Researcher: The surface this minibinder covers is made of two helices and nearby loops on a rhodanese domain-containing protein from Saprospirales.

The target sequence is MRYLFFAFAATFAIFSCQNMPESQKMTGLAGALQDSTIMRVWPKEIDSLKRLDPNIPVVDVRTELEYRTSHIFRSINCDASAPDFDRRIQQLNKQTPVIVYDMSSTVSLQAADKMKELGFVRIYELAGGIYSWARDGKTLVSGETGIDSNLILK

The binder starts as SEEEEVRMVAGAEVKNKKGEKYILNVLLTEDGKLKYYLKKGKEIKKIENEEKALKILKEILKDDGEITVPEMDESNEEIKKLMEKIKKLLE

Computed backbone of the complex, before any changes:
């Protein structure tokens, strides 16, 4: 019998501004957005991103059944395990940032790689997925009582 | 709001001796009720109550199963007792 313990370290190095002239440095989130196509972010940074852009798409790449049991408020579902994921995810605007997540980051990182291949210019992946969201004490919503059908990409 | 606020307050990843993975997630609703979901692959089953959830986990773990318990920041004593029961399935 074994226990396996999850510990997540902060991914501060992604936001590092190295060897740049002072006049070219950008501060805060805008500088981080210039450093890579796929960026891992923590739950606190998701809150900041949503404050800056309240319409930023948050994509739950789990199955519809998983999404209905619990998901981040106002997230949309696009199942990365479905054979038509590529077609469905391209309903989103590829020229503006999107946030993606799954349960623990394995599937969402794979989905983010596919989205980059499809031409998405900025993808924020929630590090540790719903588990990190829950560990930070953040709430989810359950759609067992009803989900707006517009939240399920088809 | 038509959606119900929930918190994911407990869980376990378990493997049977064949290496088949199951994930238990426990949600706390606003009215203080616990909901239990067991995932295997793409299938999710809602489990009626704590007693049945623990019985299912014990069956999965028999004959050299493995369990991983995610750390959750929970101060609720009922949830702490549930997590202790889950951890004791290894004993």
């Amino acid at each position: 019998m074994r226990y396996l313990f999850f510990a997540f370290a902060a991914t501060f190095a992604i936001f590092s501004c190295q060897n740049m002239p002072e006049s070219q440095k950008m501060t805060g989130l805008a500088g981080a957005l210039q450093d890579s196509t796929i960026m891992r972010v923590w739950p606190k940074e998701i809150d900041s991103l949503k404050r800056l852009d309240p319409n930023i798409p948050v994509v739950d790449v789990r199955t519809e059944l998983e999404y209905r049991t619990s998901h981040i408020f106002r997230s949309i579902n696009c199942d990365a395990s479905a054979p038509d994921f590529d077609r469905r995810i391209q309903q989103l605007n590829k020229q503006t940032p999107v946030i993606v997540y799954d349960m623990s980051s394995t599937v969402s990182l794979q989905a983010a790689d596919k989205m980059k291949e499809l031409g998405f210019v900025r993808i924020y992946e929630l590090a540790g997925g719903i588990y990190s969201w829950a560990r930070d004490g953040k709430t989810l919503v359950s759609g067992e009582t009803g989900i707006d059908s517009n939240l399920i990409l088809k | 709001s038509e959606e119900e606020e929930v918190r994911m307050v407990a869980g376990a990843e378990v493997k049977n001796k064949k290496g088949e993975k199951y994930i238990l997630n426990v949600l706390l609703t606003e009215d203080g009720k616990l909901k239990y979901y067991l995932k295997k692959g793409k299938e999710i089953k809602k489990i009626e109550n704590e007693e049945k959830a623990l019985k299912i986990l014990k069956e999965i773990l028999k004959d050299d199963g493995e369990i991983t318990v995610p750390e959750m920041d929970e101060s609720n004593e009922e949830i702490k007792k549930l997590m202790e029961k889950i951890k004791k399935l290894l004993e």

How do they meet?

Modeller: The binder's strands lie across the target's helices, around L65 to T69 and I130 to R135, while its N-terminal loop pairs with the target's backbone at L140 and S142. All structures and outcomes here are model predictions, not measurements. Each step changes the binder, starting from the best design so far, and is kept only if it comes out ahead.

Researcher: Step one is E to D at position 4 and V to I at 69. E4 has a backbone hydrogen bond with target S142; V69 has no lasting contact.

Modeller: The prediction is about level, so the starting design stays. D4 keeps the bond, which needs no particular side chain, and I69 also stays off the target.

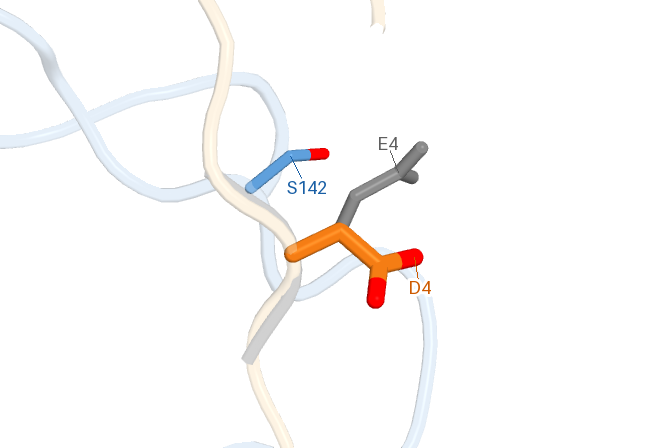
E to D at position 4 near target S142, with the old side chain gray, the new one orange and target residues blue. Only one of the repeated predictions is pictured each time, with dashes for its possible hydrogen bonds; the text follows the consensus of the predictions, so the two can differ.

Researcher: What about G to A at 65, E to K at 66 and E to S at 71? Of these, only E71 rests against the target, at R135.

Modeller: That design scores below the start. S71 hardly reaches R135, and the other two remain out of contact. Serine may be too short here.

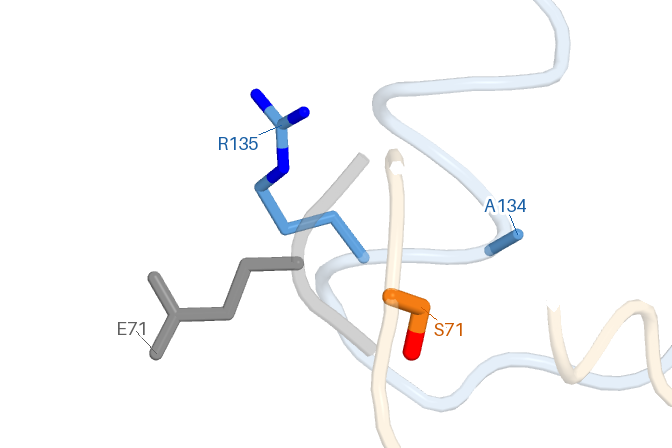
E to S at position 71, with target A134 and R135.

Researcher: And K to L at 42, E to L at 66 and K to Q at 87? Only K42 engages the target, lying against T63 and hydrogen-bonding to S81.

Modeller: Together they are predicted to impair binding severely. L42 merely grazes those residues, and binder Y37 loses target E144. Leucine's side chain cannot hydrogen-bond, which probably contributes.

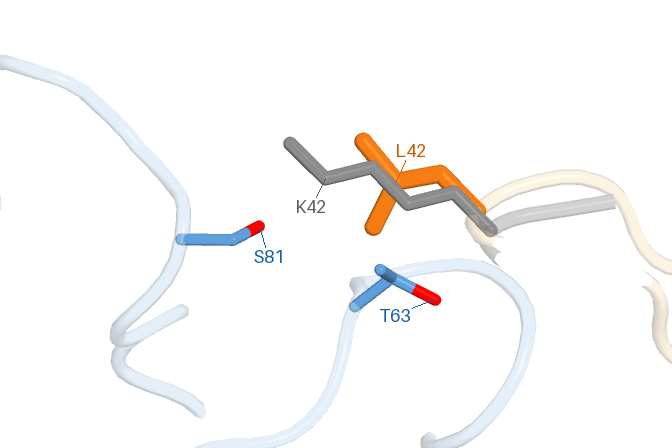
K to L at position 42, with target T63 and S81.

Researcher: Next, K to F at 39 and I to V at 44. K39 forms a salt bridge with target E66, and I44 touches target L65 and E66.

Modeller: This is expected to enhance affinity, and becomes the best design so far. F39 lies against target E66 and T69, V44 keeps L65, and binder K42 gains a salt bridge to target D79. A broad ring may suit this helix better than a flexible charge, though the valine could share the credit.

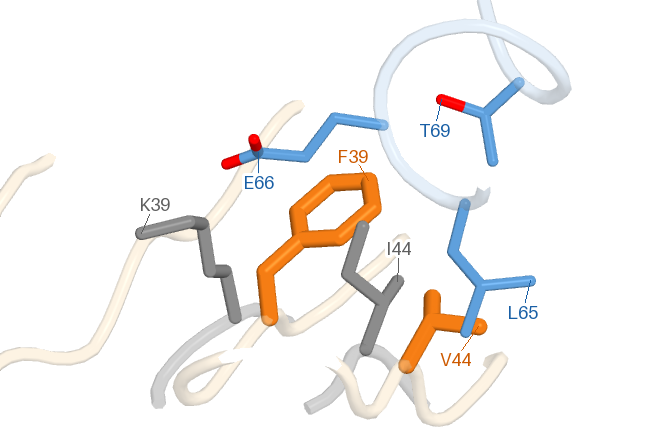
K to F at position 39 and I to V at 44, with target L65, E66 and T69.

Researcher: Now G to F at 11 and E to K at 13. G11 skims target Y131; E13 leans on it and hydrogen-bonds to target S104.

Modeller: A weaker binder is expected. F11 reaches target Y131 and R135, but K13 loses contact, the binder shifts and K42's salt bridge breaks. Either the added bulk or the reversed charge could be responsible.

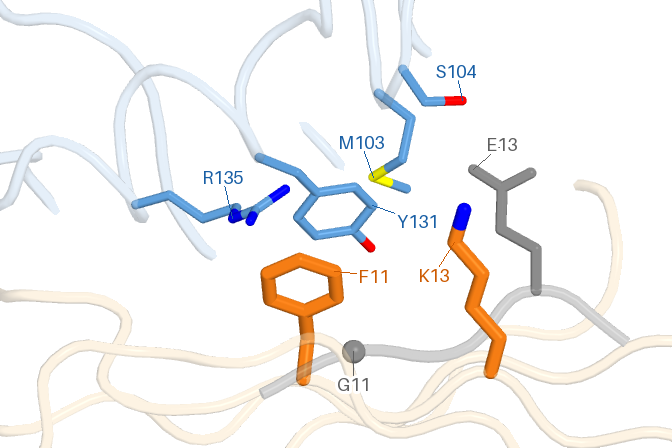
G to F at position 11 and E to K at 13, with target M103, S104, Y131 and R135.

Researcher: How about N to F at 25 and E to Q at 43? N25 touches target M103 and hydrogen-bonds to Y131; E43 just brushes target L65.

Modeller: Predicted binding hardly moves. F25 meets target M103, I130, Y131 and A134, and Q43 makes no lasting contact. Binder M8 loses target I130 and L140, so the ring may mostly redistribute the packing.

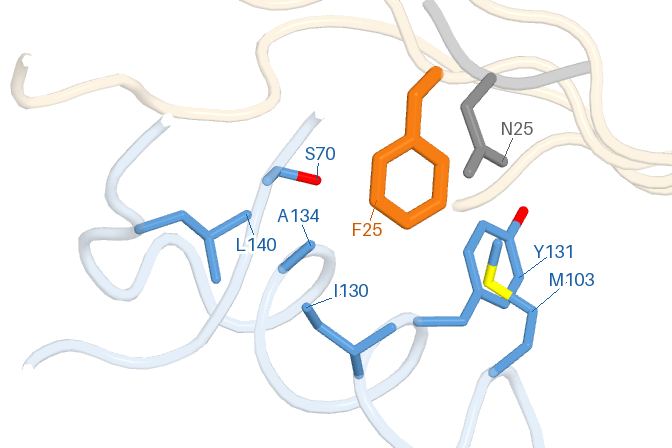
N to F at position 25, with target M103, I130, Y131 and A134.

Researcher: Take E to A at 4 and G to N at 11, the residues bonding to target S142 and skimming Y131.

Modeller: The pair scores far below the best design so far. A4 keeps the backbone bond and N11 still only skims Y131, so local contacts explain little. Elsewhere, binder N25 loses target M103 and Y131, and K42 loses its salt bridge.

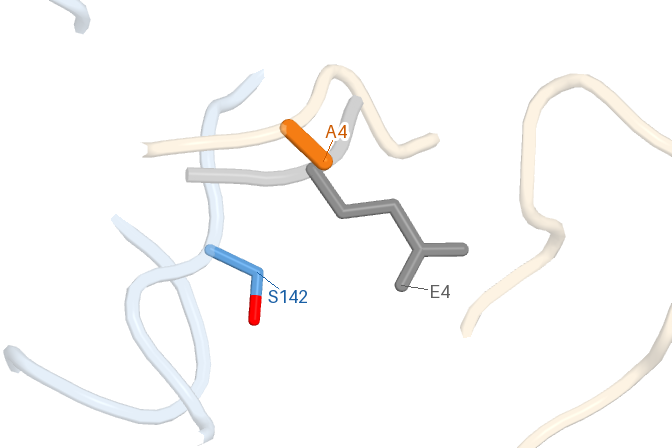
E to A at position 4, with target S142.

Researcher: Then E to L at 13 and F to T at 39? E13 engages target S104 and Y131, and F39 covers target E66 and T69.

Modeller: That comes out behind in the prediction. L13 still touches Y131 but cannot bond to S104, and T39 reaches only E66. Losing the polar group or the ring could each matter.

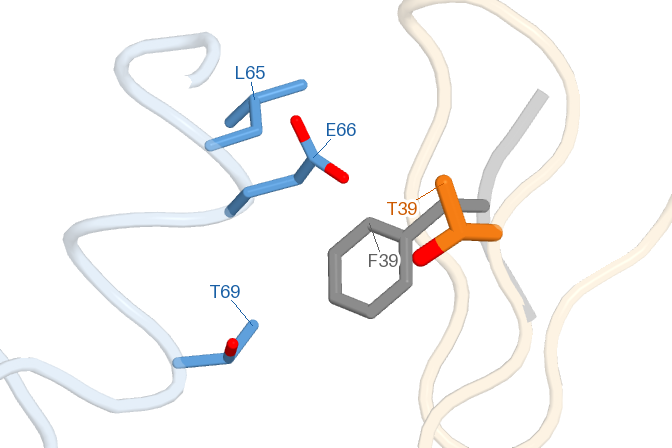
F to T at position 39, with target L65, E66 and T69.

Researcher: In the N-terminal loop, consider E to D at both 3 and 4, and V to F at 6. E3 hydrogen-bonds to target H71 and touches V141 and S142. E4 pairs with the target's backbone at S142, and V6 at L140.

Modeller: These are expected to reduce affinity sharply. D3 loses contact and D4 loses its backbone bond, while F6 keeps its own and adds target S70. D4 was tolerated earlier, so the shorter residue at 3 or the bulkier one at 6 may unsettle the loop.

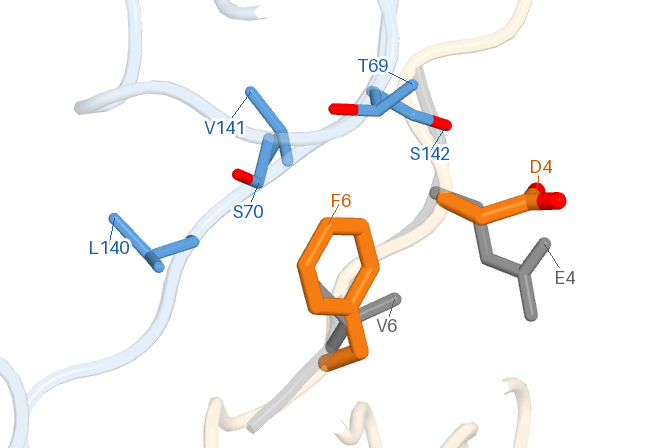
V to F at position 6 and E to D at 4, with target S70, L140, V141 and S142.

Researcher: What of R to Y at 7, N to F at 25 and E to W at 43? R7 hydrogen-bonds to the backbone of target G137, N25 engages target M103 and Y131, and E43 brushes L65.

Modeller: The prediction puts this far behind. Y7 trades the bond for contact with target T139, F25 meets T69 and M103, and W43 remains peripheral. K42's salt bridge goes too. Since F25 was tolerated before, suspicion falls on the other changes or the combination.

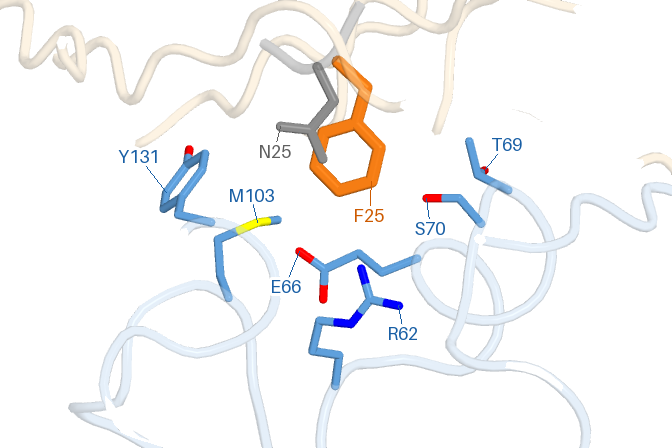
N to F at position 25, with target T69, M103 and Y131.

Researcher: Suppose E to Y at 3, V to L at 6 and E to Y at 71. E3 contacts target H71, V141 and S142; V6 lies along target L140 to S142; binder E71 now only grazes target Y131 and R135.

Modeller: This is predicted to improve binding, making it the new best design so far. Y3 settles against target F73 and V141, and L6 keeps the backbone bond to L140. Y71 covers target Y131, A134 and R135 and hydrogen-bonds to A134's backbone. The rings plausibly bury more surface than the glutamates did, but no change is isolated.

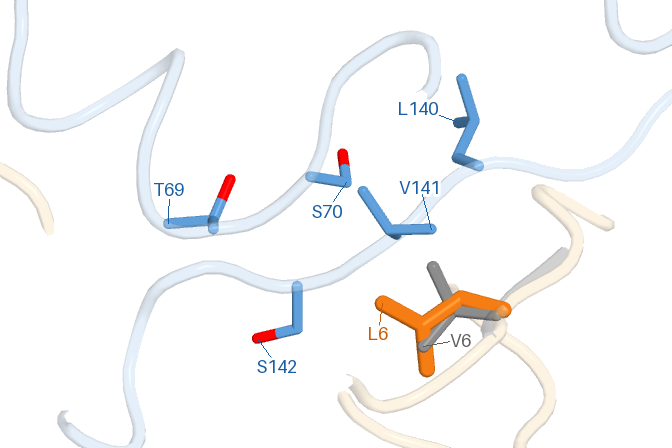
V to L at position 6, with target S70, L140, V141 and S142.

Researcher: Next, E to Q at 66 and P to K at 70. Binder E66 is off the interface; P70 touches target Y131, and its backbone bonds to R135.

Modeller: It scores about the same, so neither is kept. Q66 stays clear, and K70 preserves both interactions, suggesting that proline's ring is dispensable.

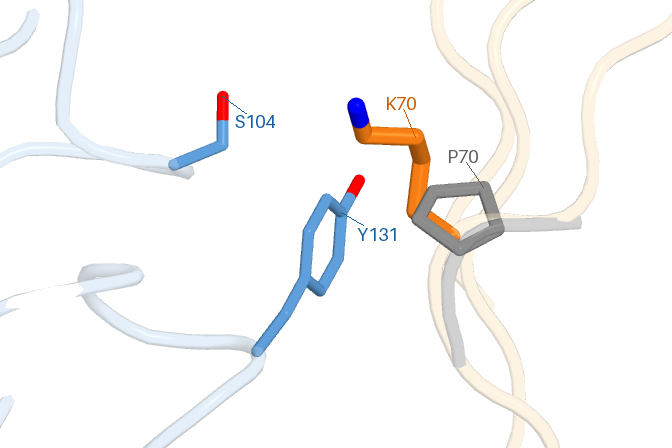
P to K at position 70, with target S104 and Y131.

Researcher: And E to D at 13, L to E at 27 and Y to F at 37? E13 now hydrogen-bonds to target Y131, L27 touches target S70, and Y37 lies against target T69 and E144, hydrogen-bonding to the latter.

Modeller: This is expected to be a much weaker binder. E27 bonds to S70, but D13 hardly reaches Y131, F37 loses E144, and binder K42 loses target D79 and S81. The missing hydroxyl may count, as may bringing another acid to an already acidic patch.

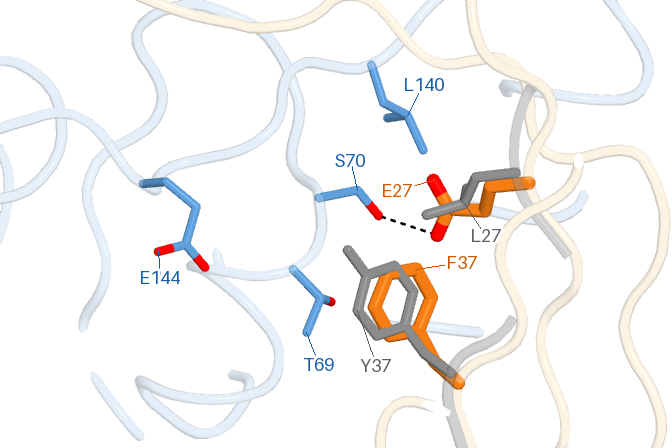
Y to F at position 37 and L to E at 27, with target T69, S70 and E144.

Researcher: What about Y to Q at 37 and F to I at 39? Those rings span target E66, T69 and E144.

Modeller: The result scores below the best design so far. Q37 retains only T69, I39 only E66, and K42's salt bridge disappears. Smaller side chains seem unable to cover the same stretch.

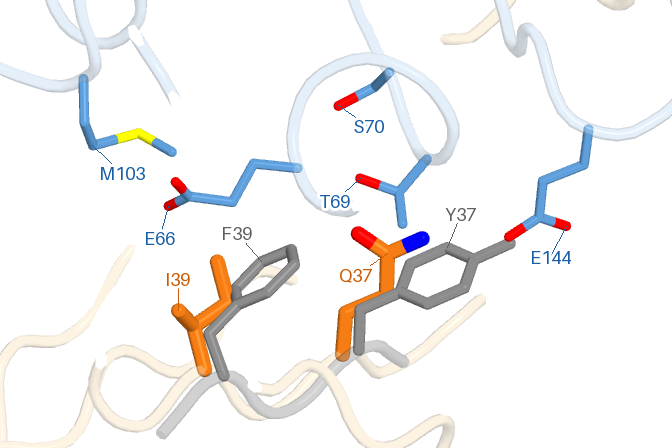
Y to Q at position 37 and F to I at 39, with target E66, T69 and E144.

Researcher: Then M to H at 8 and E to T at 13? M8 nestles against target I130 and Y131, and E13 bonds to Y131.

Modeller: Predicted affinity is greatly reduced. H8 keeps both neighbours, T13 loses contact, and binder Y71 loses its bond to target A134. Histidine may be too polar for this hydrophobic spot, or threonine too short.

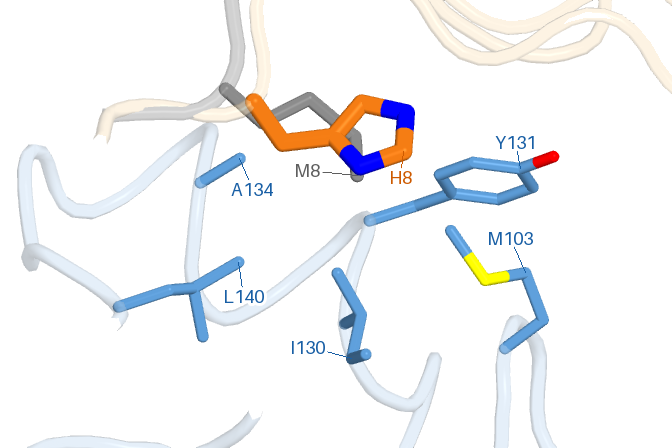
M to H at position 8, with target I130, Y131 and A134.

Researcher: Consider R to Y at 7, L to A at 27 and Y to M at 37. R7 now lies against target T139, L27 against S70, and Y37 against T69 and E144.

Modeller: The design comes out far behind in the prediction. Y7 meets target G137, A27 loses contact and M37 keeps only T69. The binder shifts, and K42 loses target D79 and S81. Trimming 27 and 37 may remove support, though Y7 also featured in an earlier large drop.

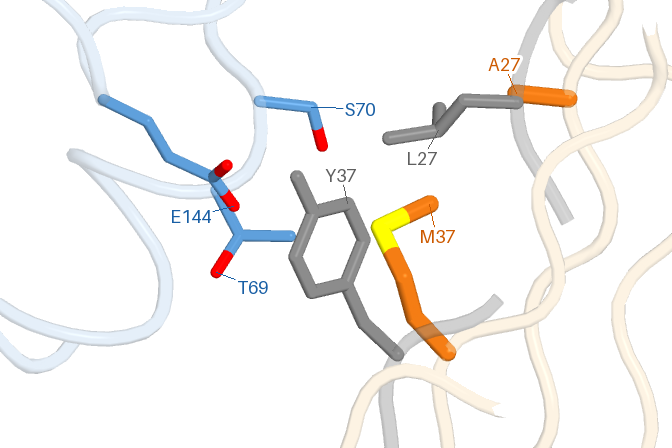
Y to M at position 37 and L to A at 27, with target T69, S70 and E144.

Researcher: How about L to I at 6 and V to T at 44? L6 bonds to target L140 and touches S142; V44 touches target L65.

Modeller: Predicted binding is essentially unchanged, and neither is kept. I6 holds the backbone bond and also meets target S70, L140 and V141, while T44 keeps L65. Similar size appears sufficient at both sites.

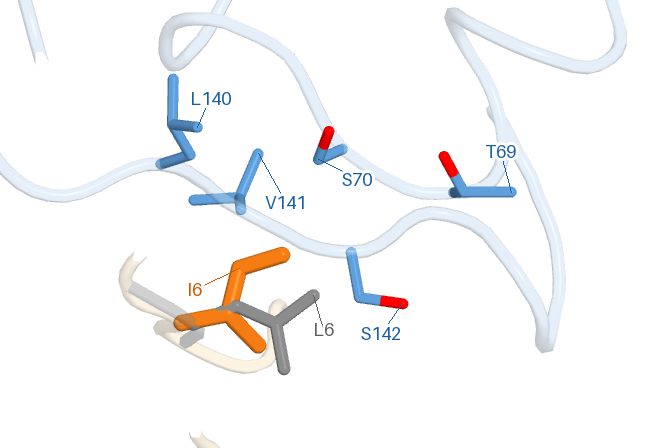
L to I at position 6, with target S70, L140, V141 and S142.

Researcher: And N to H at 25 with P to K at 70? N25 now only grazes target M103 and Y131, while P70 engages target Y131 and R135.

Modeller: They score level with the best design so far, which stays. K70 keeps proline's contacts. H25 touches M103 and hydrogen-bonds to Y131, but binder E13 loses its own bond there, so the effects may cancel.

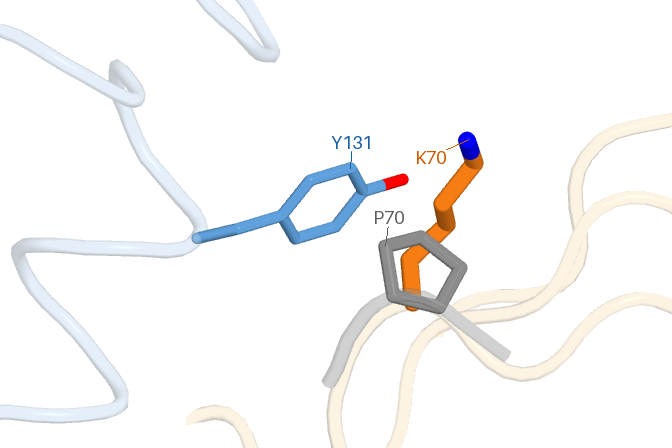
P to K at position 70, with target Y131.

Researcher: Which design is best overall?

Modeller: The one carrying Y3, L6, F39, V44 and Y71. It scores far above the start, with a confidently predicted interface.

Its sequence is SEYEELRMVAGAEVKNKKGEKYILNVLLTEDGKLKYYLFKGKEVKKIENEEKALKILKEILKDDGEITVPYMDESNEEIKKLMEKIKKLLE

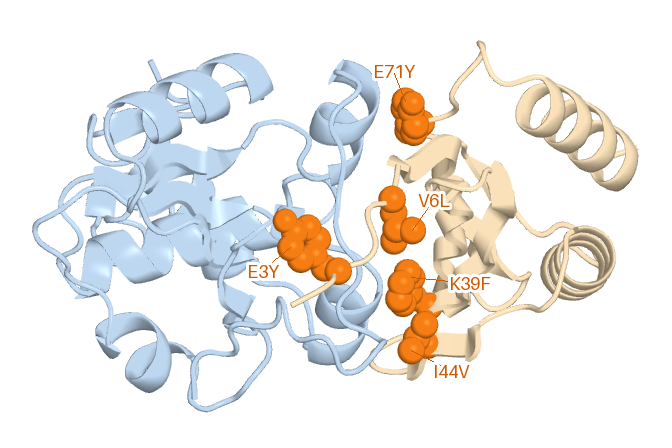
The final complex, with the target pale blue, the binder pale orange and side chains that differ from the start as orange spheres.

Researcher: So what does this target want from a binder?

Modeller: The predictions favor aromatic rings at the binder's 3, against target F73 and V141; at 39, over target E66 and T69; and at 71, over target Y131 to R135. They also favor backbone pairing through 4 and 6, with leucine or isoleucine at 6, and hydrophobic M8 and L27. The favored polar anchors are binder E13 to target Y131, Y37 to E144, and K42 to D79 and S81. Binder positions 25 and 70 look tolerant, and 44 accepts valine or threonine.

Because the changes come in groups, the cautions are inferences. The predictions argue against replacing the binder's G11, putting tyrosine at 7, shrinking the rings at 37 and 39, or giving up those polar anchors.